Substitutions in a minibinder against a glyoxalase-family protein

The target is a glyoxalase/fosfomycin resistance/dioxygenase domain-containing protein from Robiginitomaculaceae.

Target sequence: MHGLRLNQVTLGAIDFAASVLFYQNLGLKLIVDSAPRYARFEFPASAEVSDPATLSLHGVEAGWTAPADWPLIYFEVDDVAEFLTDAGIVPLASPEMKSYLWEEADILDPSGNKIRIFKAGAARRFPPWRID

Starting minibinder, 94 residues: GSSPGERTVDFEHRGKLYRLHVSEEDLRVVNLDDPSEPLTTKQIVFYAQFAARERSGLARFPYMSTKTEEGRRALARAVLEALRRAREEEERRR

All structures here, and all judgments of whether a change helps, harms or preserves binding, are computed rather than measured.

What happens when K42L and R53N are made together in the binder's first helix? The calculation strongly disfavors this candidate against the starting design, our initial template. In the template, Lys42 hydrogen-bonds to target Asn25 and rests against Asp86 and Ala87, while binder Arg53 lies on target Val90 and hydrogen-bonds to the backbone of Pro91 and Leu92. The candidate cannot be placed reliably on the target, and the loss cannot be assigned to either substitution alone.

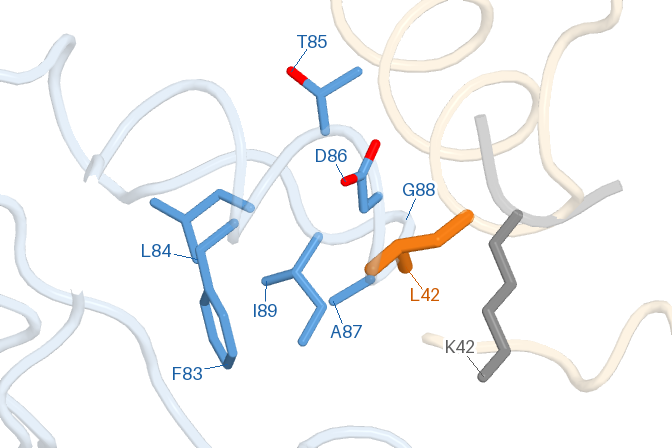
K42L overlaid on the template's pose near target residues Phe83 to Ile89, with the old side chain gray, the new one orange and the target's residues blue. Dashes in these pictures mark polar contacts in a single prediction; the text counts only contacts that most of the models share.

How does R53W fare on its own? It is predicted to weaken binding greatly, and no dependable complex emerges. A broad, rigid indole may be unable to follow the slender arginine's path across target Val90 toward the backbone of Pro91 and Leu92. The template keeps Arg53.

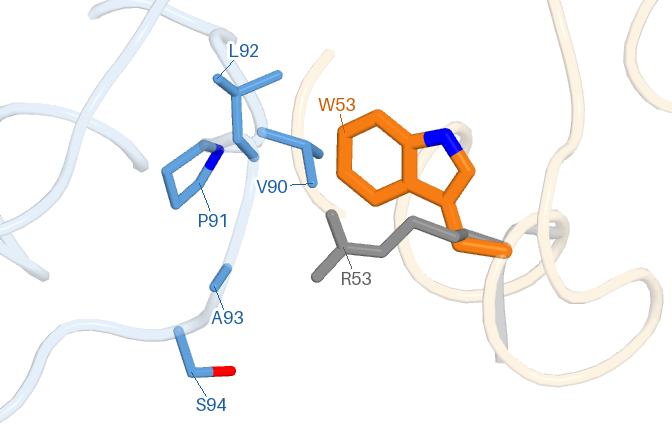
R53W overlaid on the template's pose, beside target Val90, Pro91 and Leu92.

What does K42R do, exchanging one positive side chain for another? The candidate underperforms badly in silico. It has no trustworthy bound arrangement, so arginine's contacts are unknown. Since the charge is preserved, lysine's length and compact amino tip probably matter for meeting target Asn25 beside Asp86 and Ala87.

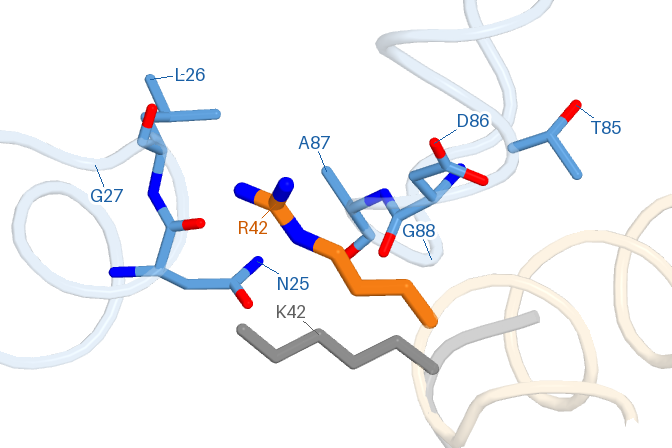
K42R overlaid on the template's pose, near target Asn25, Asp86 and Ala87.

What is the effect of V45L, one turn along the same helix? Predicted binding is about the same, and the template keeps valine. Binder Val45 sits against target Gly88, whereas leucine finds no lasting partner, and binder Gln49 gains a hydrogen bond to the Gly88 backbone. These small changes may offset each other.

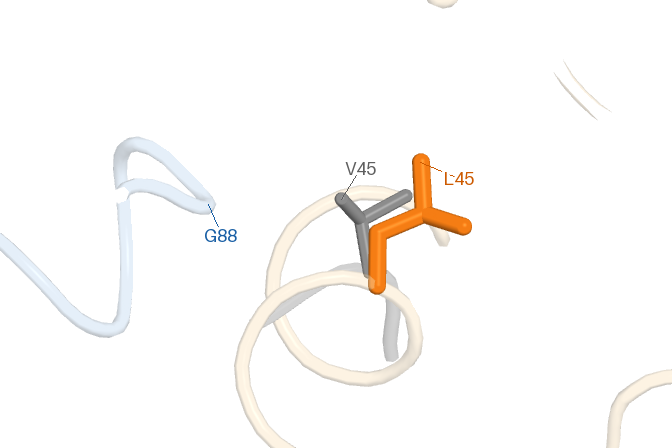
V45L beside target Gly88.

How does the model treat K42I? It finds the candidate far less likely to bind and gives it no convincing position on the target. Isoleucine is branched and nonpolar, with no side-chain donor to replace lysine's hydrogen bond to target Asn25, which plausibly contributes to the loss.

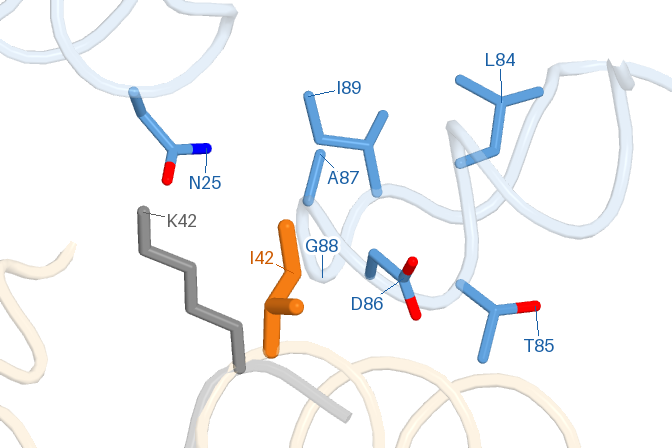
K42I overlaid on the template's pose, with target Asn25 and Leu84 to Ile89.

What about H13F, in the binder's first strand? The modelled interface deteriorates sharply. Binder His13 only grazes target Thr85, yet the phenylalanine candidate has no reliable placement. So slight a contact does not explain the result, though histidine's polar ring might help organize the binder itself.

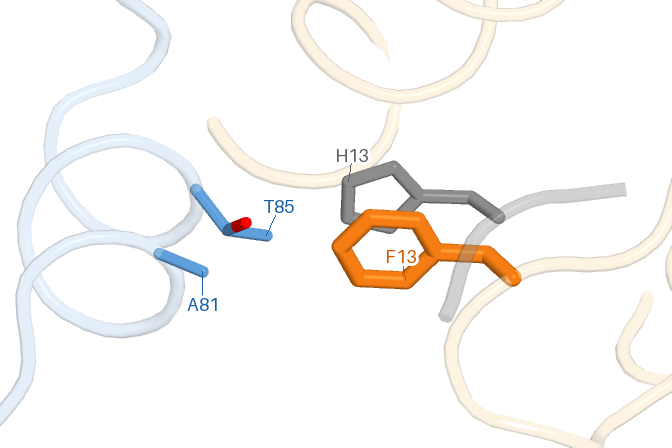
H13F near target Ala81 and Thr85.

What follows from Y63W, in a binder loop? It is predicted to strengthen binding greatly, and this candidate becomes the template. Binder Tyr63 lies against target Phe22 and Pro110, while Trp63 settles against Leu21, Phe22 and Asn25 on a target helix. The larger ring probably covers this mostly hydrophobic patch more fully.

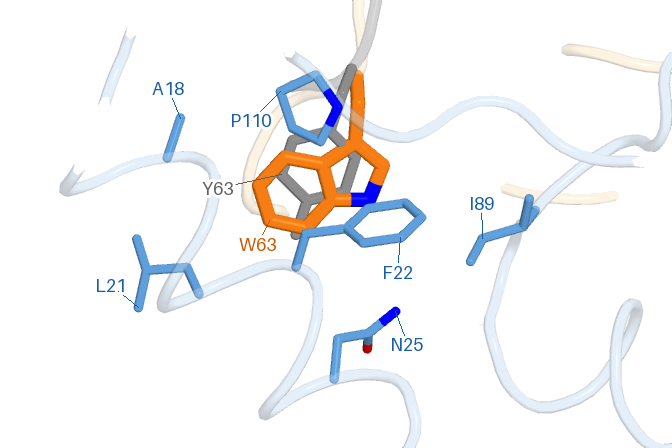
Y63W among target Ala18, Leu21, Phe22, Asn25 and Pro110.

With Trp63 in place, what does F46S do in the first helix? The calculation heavily disfavors it. Binder Phe46 nestles among target Leu84, Thr85, Gly88, Ile89 and Val90, where a helix gives way to a loop. With serine, the model finds no credible complex, presumably because a small polar side chain leaves that largely nonpolar surface uncovered.

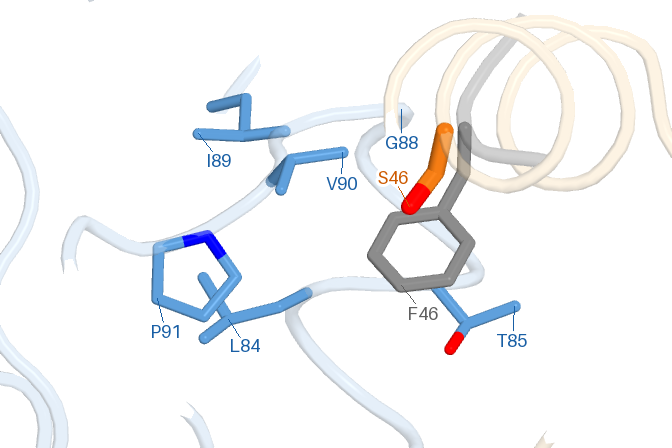
F46S overlaid on the template's pose, facing target Leu84, Thr85, Ile89 and Val90.

How does K42R fare on the template that carries Trp63? Again it is far less likely to bind, by the model. Binder Lys42 still hydrogen-bonds to target Asn25 and touches Asp86 and Ala87, while the arginine candidate's placement is uncertain. The gain in the loop apparently does not relax the preference for lysine.

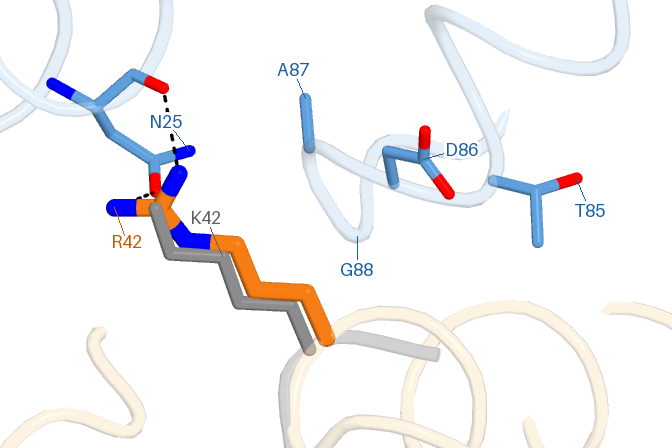
K42R with target Asn25 and Thr85 to Gly88.

What comes of reversing a charge in a binder loop with K67E? The candidate outperforms the template in silico and replaces it. Neither lysine nor glutamate here keeps in contact with the target, and elsewhere the salt bridge from binder Arg14 to target Asp79 disappears. The contacts do not explain the gain; altered overall charge or loop behavior is only a possibility.

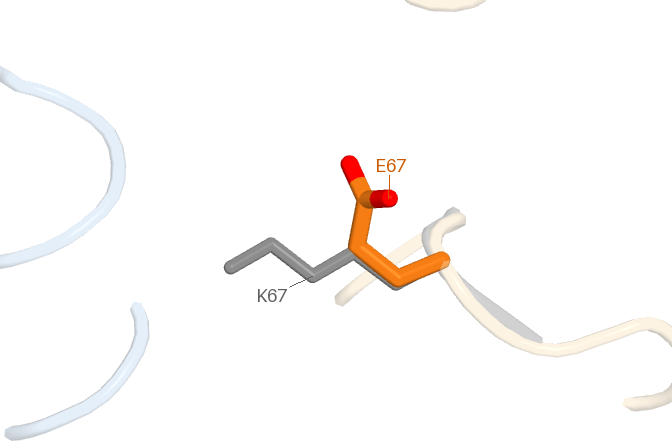
K67E, with no target residue close enough to be drawn.

What does H21T do in the binder's second strand? The prediction is essentially unchanged, so His21 stays. Neither histidine nor threonine engages the target steadily. Threonine generally suits strands, which may be why the binder accommodates it.

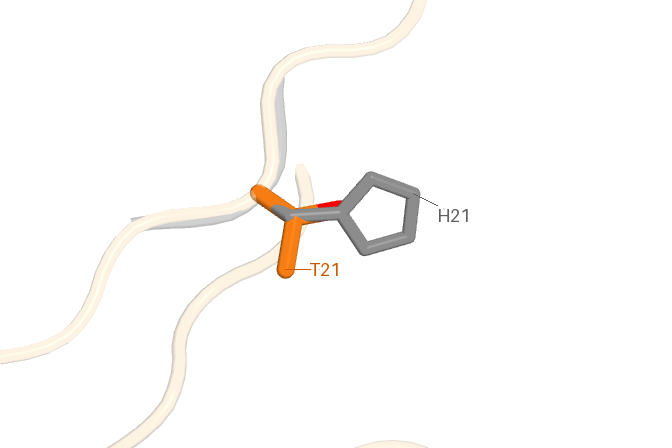
H21T, with no target residue within drawing range.

What is the result of K42T? Binding is predicted to weaken greatly. In this template, Lys42 hydrogen-bonds to target Asn25 and leans on Ala87, but the candidate yields no dependable bound structure. Threonine can form hydrogen bonds, yet is probably too short to make this one.

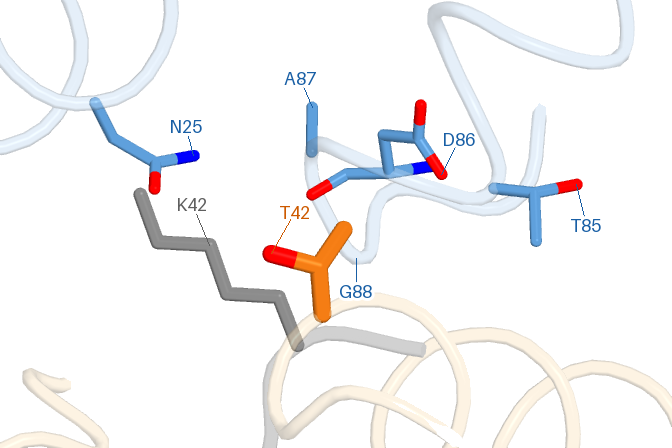
K42T overlaid on the template's pose, near target Asn25 and Ala87.

How does F46A compare with the template? It underperforms by a wide margin in silico, with no well-defined position on the target. Alanine is nonpolar and suits helices, but its methyl group is unlikely to span the target surface formed by Leu84, Ile89 and Val90. Together with the serine result, this suggests that the ring's bulk matters.

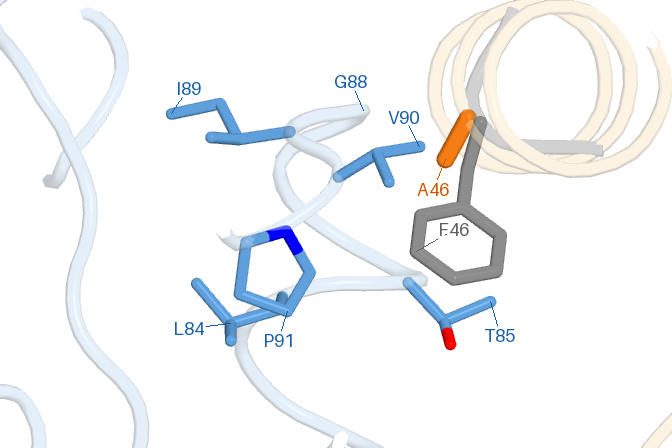
F46A overlaid on the template's pose, facing target Leu84, Gly88, Ile89 and Val90.

What happens when S65N, in a binder loop, is paired with A74E, in the second helix? The modelled interface improves, and both substitutions enter the template. Binder residue 65 only brushes target Leu21 before and after, and residue 74 has no persistent target contact in either form.

The contacts change elsewhere. Binder Arg14 regains its salt bridge to target Asp79, binder Trp63 trades target Phe22 and Asn25 for Ala18 and Pro110, and binder Val45 leaves target Gly88. The binder may be seated a little differently, but neither substitution can be credited alone.

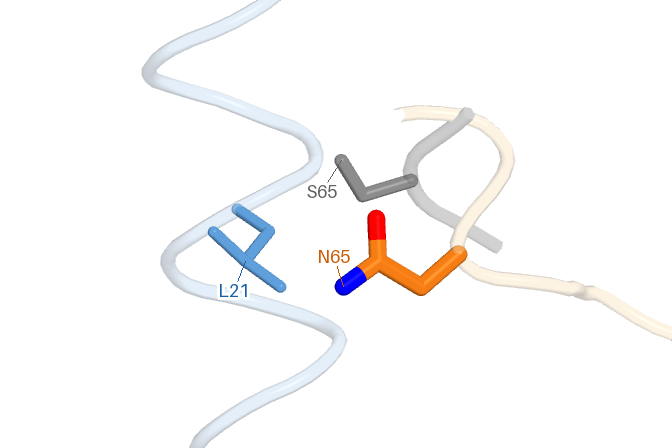
S65N beside target Leu21.

What does Q49K bring to the first helix? The calculation has no clear preference, and the template keeps Gln49. Glutamine skims target Gly88 and Val90, while lysine lies more fully against Val90. That added contact seems to count for little.

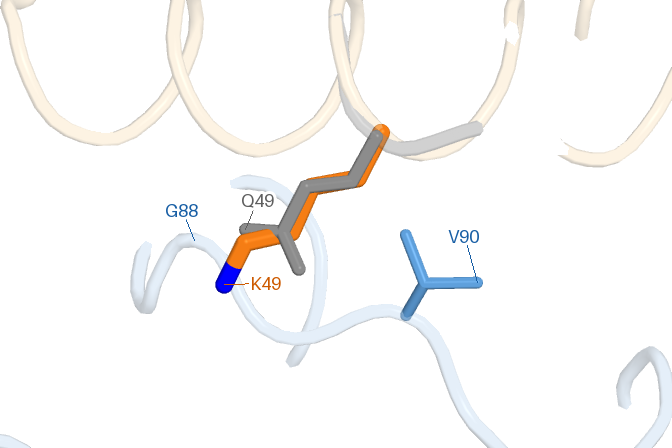
Q49K near target Gly88 and Val90.

How does the template respond to R53M? Predicted binding holds about level, and Arg53 is retained. Methionine keeps the contact with target Val90 but gives up the backbone hydrogen bonds to Pro91 and Leu92. Meanwhile, binder Gln49 gains a hydrogen bond to the target's Gly88 backbone, and binder Arg14 loses its salt bridge to target Asp79. Set beside the tryptophan result on the starting design, this suggests that a slim, flexible chain across Val90 matters more than charge.

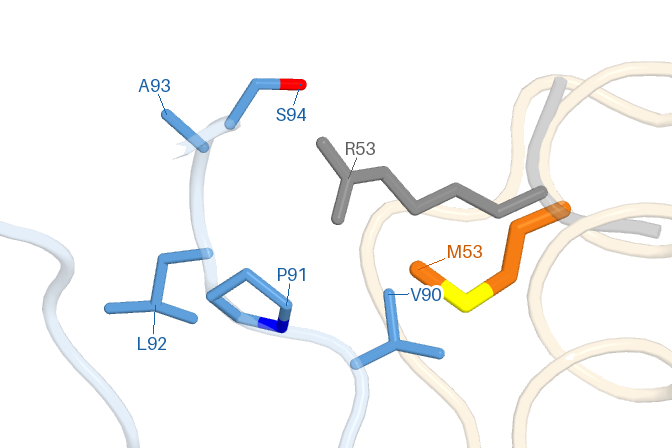
R53M alongside target Val90, Pro91 and Leu92.

What do K42T and Y47Q do together in the first helix? The pair is strongly disfavored by the calculation, which cannot settle on a complex. It removes both the lysine that reaches target Asn25 and the tyrosine ring resting on target Thr85. K42T alone causes a large predicted loss on the previous template, so the effect of Y47Q remains unknown.

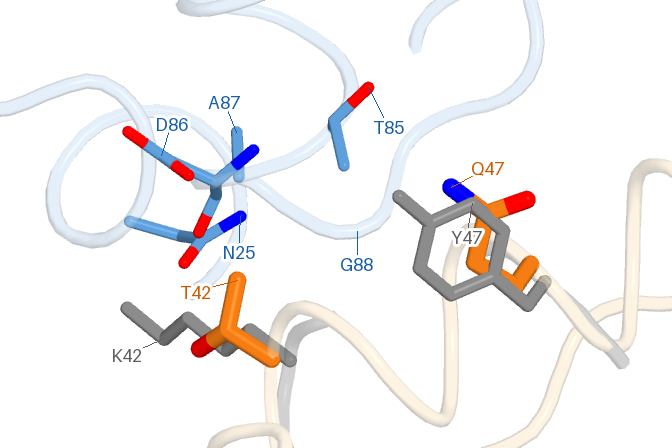
The K42T and Y47Q candidate overlaid on the template's pose, near target Asn25 and Thr85 to Gly88.

What is the effect of Q49R? The candidate is less likely to bind, by the model, and Gln49 stays. Arginine replaces glutamine's light touch on target Gly88 and Val90 with a hydrogen bond to the Gly88 backbone. That contact does not explain the decline, and since lysine is tolerated here, positive charge alone is an unlikely cause.

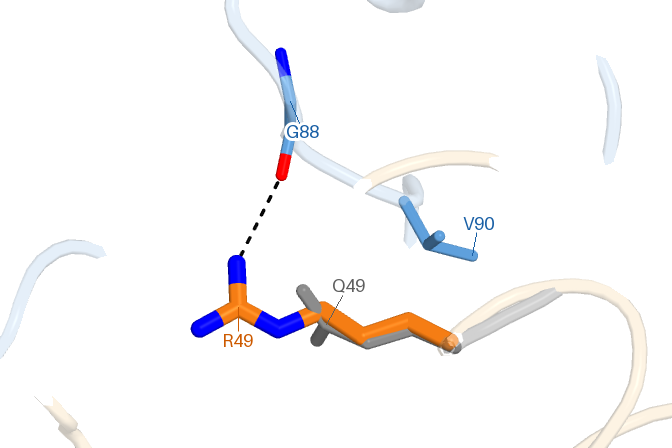
Q49R beside target Gly88 and Val90.

The best design overall carries Y63W, S65N, K67E and A74E. It far outperforms the starting design in silico, and its interface is predicted with confidence.

Final sequence: GSSPGERTVDFEHRGKLYRLHVSEEDLRVVNLDDPSEPLTTKQIVFYAQFAARERSGLARFPWMNTETEEGRRELARAVLEALRRAREEEERRR

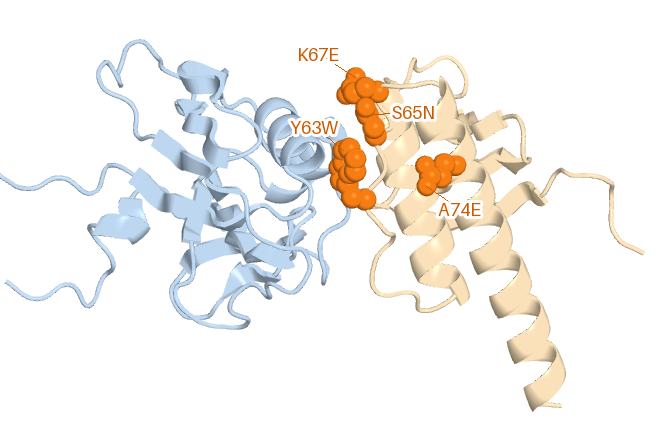
The whole final complex, with the target pale blue, the binder pale orange and the side chains that differ from the start as orange spheres.

For this target, the predictions favor a binder helix laid against the stretch from target Leu84 to Leu92. On that helix, they favor a bulky Phe46 against target Leu84, Ile89 and Val90, and Lys42 reaching target Asn25. Binder position 53 appears to suit a long, flexible chain over target Val90, either arginine or methionine. In the binder's loop, tryptophan is much preferred to tyrosine at position 63, where it covers target Ala18, Leu21 and Pro110.

Around these, binder Gln43 hydrogen-bonds to target Asp86, binder Tyr47 rests on target Thr85, and binder Arg14 pairs with target Asp79, although none is tested alone. The predictions also favor the binder's Glu67, and Asn65 together with Glu74, despite little or no direct contact with the target.

The changes to avoid in the binder, by the model, are replacing Lys42 (even with arginine), shrinking Phe46, and introducing tryptophan at 53, phenylalanine at 13 or arginine at 49.